A minibinder against an IS200/IS605 family transposase

The starting design is a helical binder of 88 residues that lies against a Pseudomonadota transposase mainly through its third and fourth helices.

Target: MEDYKRGSHTVWDCKYHLVWTTKYRYQVLGGDVGLRCRALLREIAMSKEMIIYAGSINRDHVHMLIGIPPQLSVSRAVQYLKGKSSHKLLSEFRALKKRYWGQHLWARGYWVASSGNVTDDVWKEYIKNQTPPEPDDDFEVVSIGRTADRSGFEP

Starting binder: MEKELEKFFSKKQAKKLEKLIKKAIREIAKENDIDLEDFEEDVEDALEAFKKQKPSNKEKIEALIDILDMFGVEIDEEEEEEIEELEQ

This is the structural model for those sequences.
């Protein structure tokens, strides 16, 4: 591979893989919570001029490929994404707020890497190492009542 | 702020927690008032939850520390040790 995107980064060119998990790895991001989480992260990213290129909301973690403008540090971008989404989700879902009575949805920290020279295998391996024993690949467990949840994961 | 914390913590705990929250307010305020408002609401909601859920002292401290972390406030090892001592 030649150098990074020499001709295509006239404004800013870095895409980042971001991954973080729910506090206690509770599997709370399914159903309406997951749909709302995705919508909130899209809204937050747009408001700060970030661009979401790809990603998924899994039951206990979020990953995304996101462009972050150079005026915004990665740590500040993550703070907007995690802080605002935690605040909004807990305010909108009473069952979630009750389970997280202490007003903290996300675990401390996050994983980030510039995607310029990182292959999908690297960040997928990171996710596998963070996930509890629930399978998250295309091998779905549809037979237990999950209609195409891995097909929603897999395009 | 210290008086509100004393409803849930000892005076020594409340004083140390107030210092951390004031540090967070200063760091967040550098960005804009909207993020500060969300932070303050999360802290107030946590205190309200303490009334209803009656968590242990350790759980209350962890909840406040986690809010600080979600808003990007760094807490160093000495600050963590001081807060952990509050469980004595």
């Amino acid at each position: 591979m030649e150098d990074y995107k020499r001709g295509s980064h006239t404004v800013w060119d870095c895409k980042y893989h971001l991954v973080w998990t729910t506090k206690y790895r509770y599997q709370v991001l399914g159903g309406d919570v997951g749909l709302r989480c995705r919508a909130l992260l899209r809204e937050i990213a747009m408001s700060k001029e970030m661009i979401i290129y790809a990603g998924s909301i899994n039951r206990d973690h979020v990953h995304m490929l996101i462009g972050i403008p150079p005026q915004l540090s990665v740590s500040r971008a993550v703070q907007y994404l995690k802080g605002k989404s935690s605040h909004k989700l807990l305010s909108e879902f009473r069952a979630l707020k009750k389970r997280y009575w202490g007003q903290h949805l996300w675990a401390r920290g996050y994983w980030v890497a510039s995607s310029g020279n990182v292959t999908d295998d690297v960040w997928k391996e990171y996710i596998k190492n963070q996930t509890p024993p629930e399978p998250d690949d295309d091998f779905e467990v549809v037979s237990i009542g999950r209609t195409a949840d891995r097909s929603g994961f897999e395009p | 702020m210290e008086k509100e914390l004393e409803k849930f913590f000892s005076k020594k705990q409340a004083k140390k927690l107030e210092k951390l929250i004031k540090k967070a307010i200063r760091e967040i305020a550098k960005e804009n008032d909207i993020d500060l408002e969300d932070f303050e609401e999360d802290v107030e909601d946590a205190l309200e939850a303490f009334k209803k859920q009656k968590p242990s002292n350790k759980e209350k401290i962890e909840a406040l520390i986690d809010i600080l972390d979600m808003f990007g406030v760094e807490i160093d090892e000495e600050e963590e040790e001081e807060i952990e001592e509050l469980e004595q």

All structures here are computed, and the effect of each change is inferred from those predictions, not measured.

Acidic side chains on the binder meet basic ones on the target: E31 pairs with R76, D35 and D38 with K84, D45 with K97, and D66 with K23 and R108. Binder A49, F50, Q53, P55 and E59 gather around target W101, while binder M70 rests against target G83, H104 and W106. Each variant is compared with the parent sequence, meaning the best design so far.

1. Swap in A49I and M70Y, and the design is predicted to be a weaker binder. Both changes enlarge side chains that already meet the target, A49 in helix 3 at W101 and M70 in helix 4 at H104 and W106. Crowding is plausible, but the variant cannot be placed reliably, and neither change can be singled out.

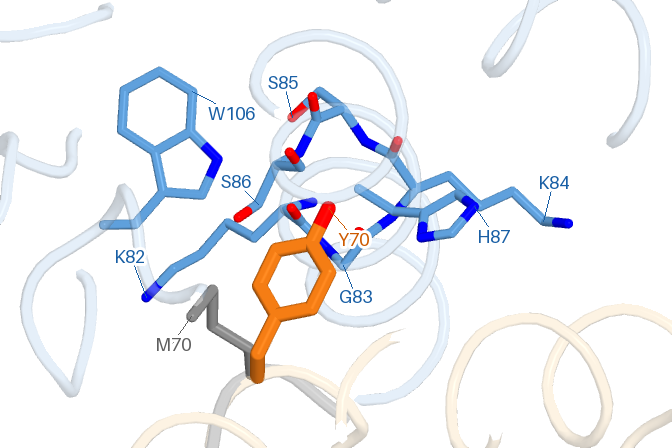
M70Y laid onto the parent's pose near target G83, H87 and W106, with the old side chain gray, the new one orange and target residues blue. In every panel, a dashed line is a polar contact in that particular model; a bond that most other predictions lack is treated as absent in the text.

2. In the F71Y variant, the modelled bond with the target is stronger than in the parent sequence. Either residue, at the end of helix 4, makes a backbone hydrogen bond to target Q79. Elsewhere, binder D66 gains contact with target K23 and loses its hydrogen bond to H104. These contacts do not explain the benefit of the added hydroxyl. F71Y is carried forward.

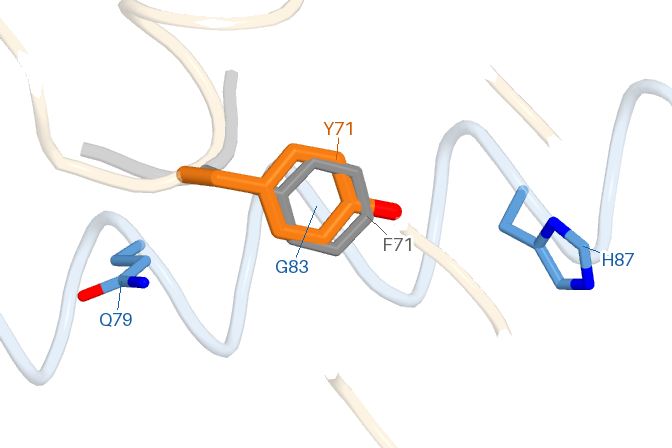
F71Y beside target Q79, G83 and H87.

3. Taken together, M70R and I75A appear to disfavor binding in the prediction. Binder M70 lies against target K82, H104 and W106, whereas I75, in the following loop, only grazes R108. No dependable arrangement emerges for the variant. A positive charge near K82 may be unwelcome, though the loop change could also contribute.

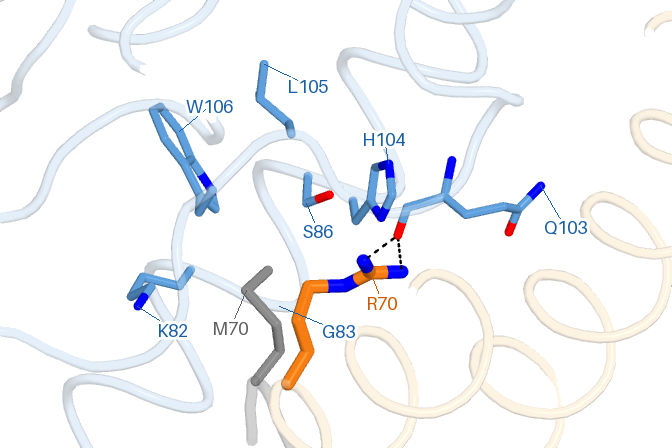
M70R among target K82, H104 and W106.

4. N32D, D38Y and I75Q versus the parent sequence: a large predicted advantage to the variant. Loop residue 32, formerly without a steady partner, now forms salt bridges with target K48 and K84. In helix 3, residue 38 trades a salt bridge to K84 and a hydrogen bond to H87 for a ring lying against K84, H87 and K88, where the long lysine side chains offer nonpolar surface. Residue 75 loses its faint contact with target R108. The first two changes seem the likeliest contributors, and all three are kept.

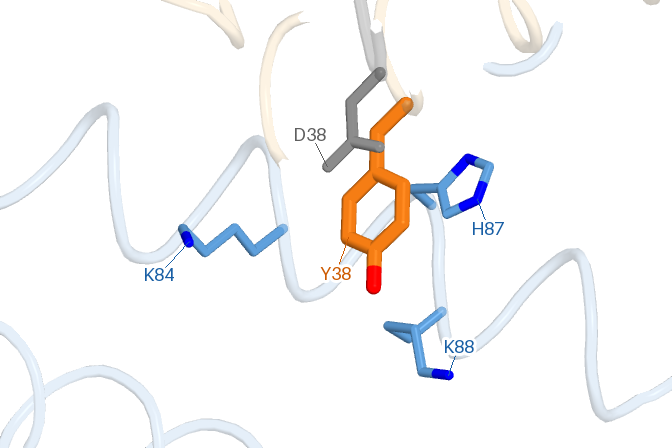
D38Y with target K84, H87 and K88.

5. Assuming the binder acquires Y38I, the complex is expected to be far less stable. The tyrosine that spans target K84, H87 and K88 is gone, and the binder's placement becomes uncertain. A shorter, branched side chain probably cannot cover this patch as a flat ring does.

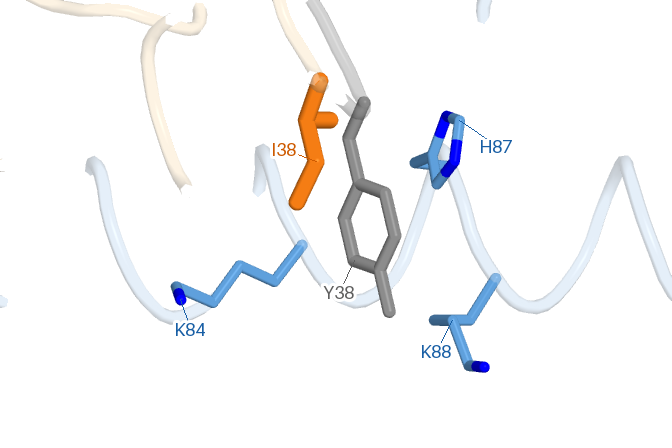
Y38I facing target K84, H87 and K88.

6. Swap in Y38D, D69K and M70D, and predicted binding ends up much weaker. Binder D38 hydrogen-bonds to target H87 but misses K84 and K88. K69 only brushes target R108, where aspartate rested, perhaps because like charges repel. D70 finds hydrogen bonds to target G83 and H104 but gives up W106. Binder D32 also loses both salt bridges, so the damage may have several sources.

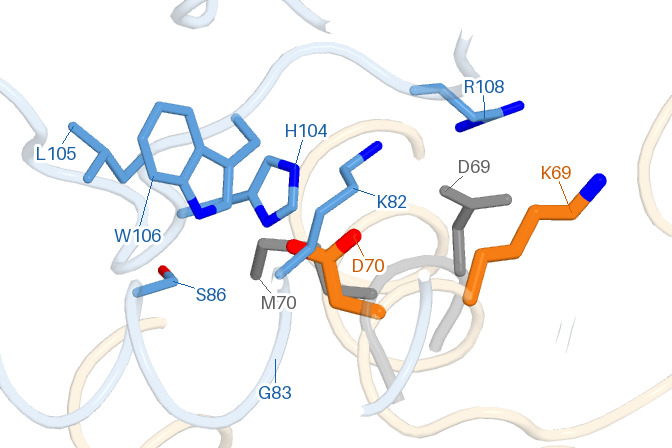
M70D and D69K near target K82, H104, W106 and R108.

7. In the D42E variant, computed binding is far weaker than in the parent sequence. Binder D42, in helix 3, sits against target H87 and hydrogen-bonds to it; with glutamate, no convincing complex is found. The charge is unchanged, which suggests that one extra methylene puts the carboxylate in the wrong place.

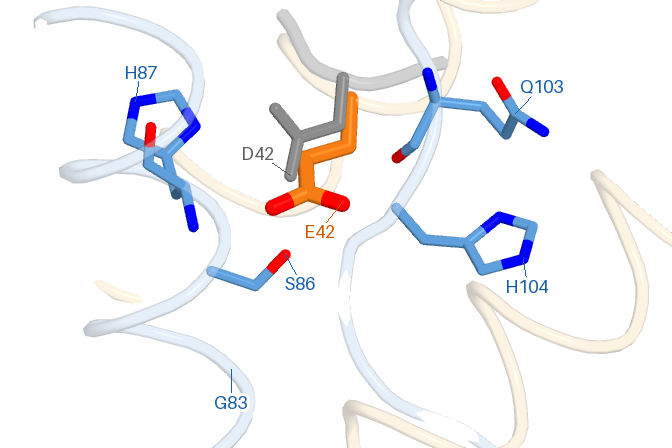
D42E near target S86, H87 and Q103.

8. Taken on its own, Y38L is predicted to disfavor binding strongly. With the ring removed from target K84, H87 and K88, the binder again has no well-defined position. Leucine fares like isoleucine, so hydrophobicity alone seems insufficient. Tyrosine's flat shape, its polar hydroxyl or both may matter.

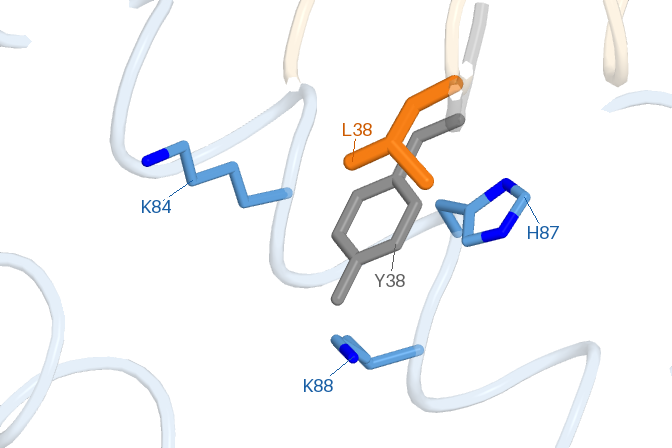
Y38L alongside target K84, H87 and K88.

9. I67S and M70S versus the parent sequence: a large advantage to the parent in modelled binding. In helix 4, I67 leans on target Q103, but S67 merely skims H104. S70 hydrogen-bonds to target H104 while losing methionine's reach to S86 and W106. The new polar contact apparently cannot repay the lost packing.

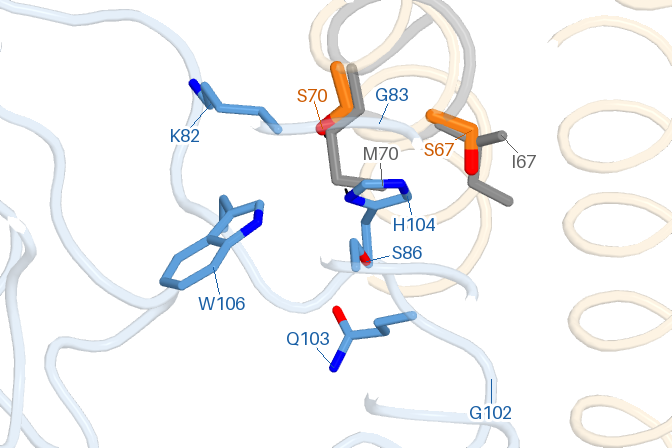
M70S and I67S with target S86, Q103, H104 and W106.

10. Should the binder acquire A63N, the predicted complex becomes far less stable. This helix 4 alanine fits against target loop residues G102 and H104. Asparagine touches W101 and hydrogen-bonds to Q103 and H104, but binder D45, E62 and D66 lose packing against target Q103, K23 and R108, respectively. The larger side chain may gain its contacts by disturbing the surrounding fit.

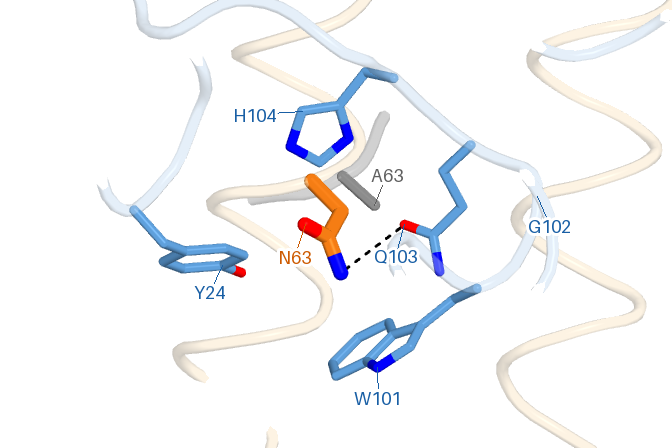
A63N beside target W101, G102, Q103 and H104.

11. Swap in M70L, Y71H and G72Q, and the result is a much weaker binder by prediction. In the parent, M70 meets target S86, H104 and W106, Y71 hydrogen-bonds to the backbone of target G83, and loop residue G72 lies just within reach of Q79. The variant's position is too uncertain to show which change matters, although each could disturb the close fit at the end of helix 4.

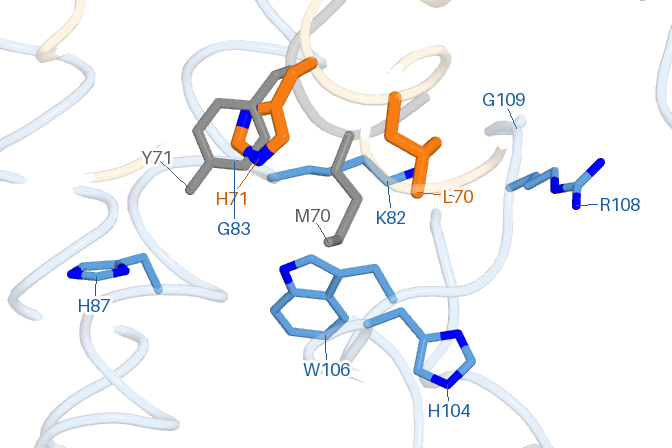
M70L and Y71H laid onto the parent's pose, near target G83, H104 and W106.

12. In the variant with D35S and E40Q, the bond with the target is computed to be stronger than in the parent sequence. Both changes remove negative charges from helix 3. Residue 35 gives up its salt bridge to target K84 and only lightly meets K84 and Y80, while residue 40 has no lasting contact in either form. Binder I34 now settles against K84, and E31 loses its salt bridge to target R76. Serine may leave room for I34, but the contacts offer no clear explanation. Both changes are carried forward.

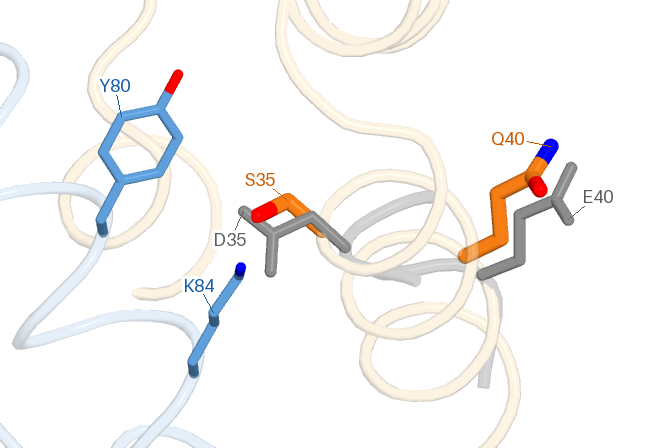
D35S and E40Q, shown with target Y80 and K84.

13. Taken as a pair, D69E and G72S appear to disfavor modelled binding heavily. Binder D69 makes a salt bridge to target K82 and a hydrogen bond to the backbone of G109; E69 keeps only the contact with R108. S72 loses glycine's backbone hydrogen bond to target Q79. The longer acid may be misaligned, or the loop may need glycine's flexibility.

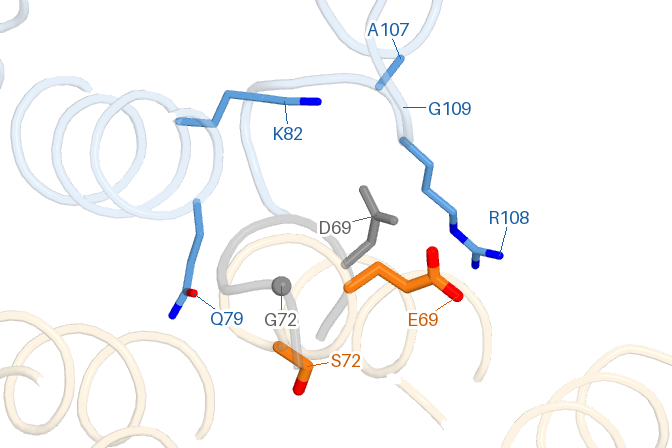
D69E and G72S near target Q79, K82, R108 and G109.

14. Y38I, Q53K and I67A versus the parent sequence: predicted binding favors the parent by a wide margin. These binder positions normally meet the target around H87, at W101 and at Q103, respectively, and the variant has no trustworthy placement. Y38I was already very costly alone, so little can be concluded about its companions.

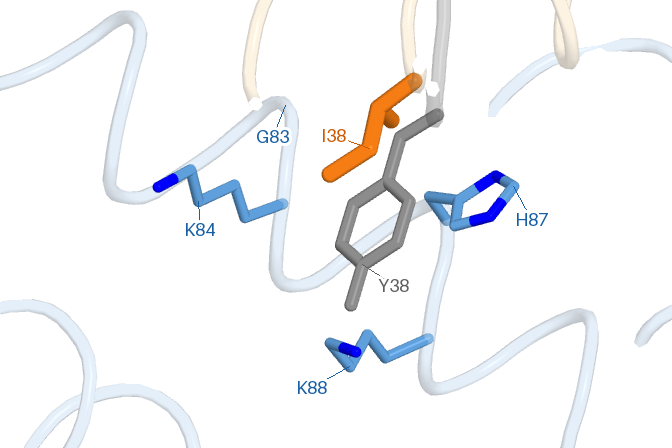
Y38I with target G83, K84, H87 and K88.

15. Assuming the binder acquires D66G and E87Y, the complex is expected to be much less stable. Binder D66 forms salt bridges with target K23 and R108 and a hydrogen bond with H104, and binder E87, in helix 5, also pairs with R108. Their replacements make only glancing contacts. Lost charge pairing is the likely cost, and glycine may also loosen helix 4.

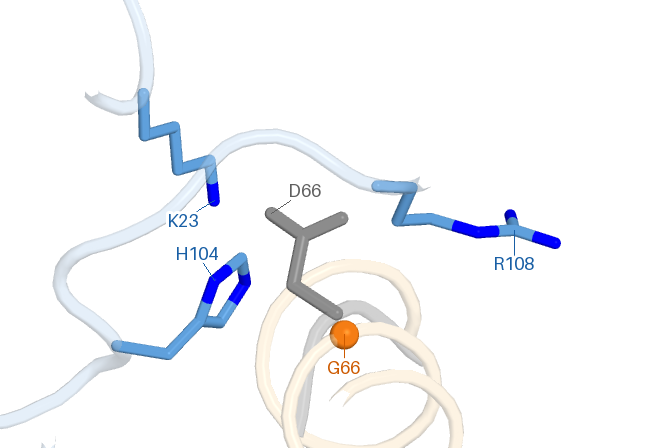
D66G with target K23, H104 and R108.

The best design overall is variant 12, which carries N32D, D35S, D38Y, E40Q, F71Y and I75Q. It is predicted to bind far better than the starting design, and its interface is modelled with confidence.

Final binder: MEKELEKFFSKKQAKKLEKLIKKAIREIAKEDDISLEYFQEDVEDALEAFKKQKPSNKEKIEALIDILDMYGVEQDEEEEEEIEELEQ

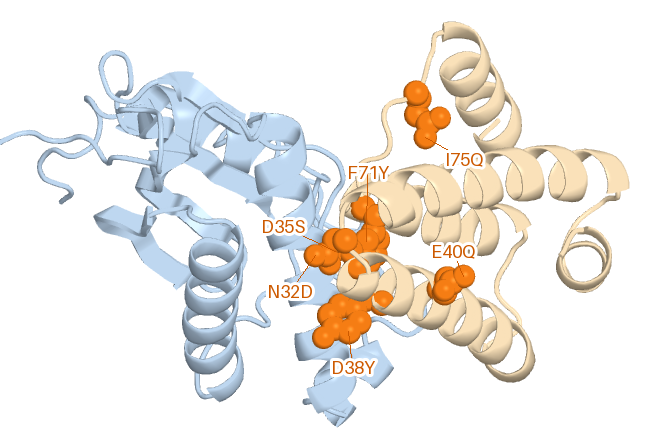
The final complex, with the target pale blue, the binder pale orange and side chains that differ from the start as orange spheres.

The predictions favor a binder that meets this basic surface with well-placed acids: D32 at target K48 and K84, D45 at K97, D66 at K23 and R108, and D69 at K82. Placement seems to count for more than total charge, since the acids at binder positions 35 and 40 can be removed together with a gain. Single changes give the firmest preferences: tyrosine at binder positions 38 and 71, the short aspartate at 42 beside target H87, and a small alanine at 63 against the target loop.

The favored design also keeps A49, F50, Q53 and P55 around target W101, I67 at Q103, and the flexible, nonpolar M70 at H104 and W106. Every variant replacing M70 fares worse, though always with other changes present. The predictions argue against isoleucine or leucine at 38, lengthening the acid at 42, stripping the acids around target R108, and trading close packing for extra hydrogen bonds.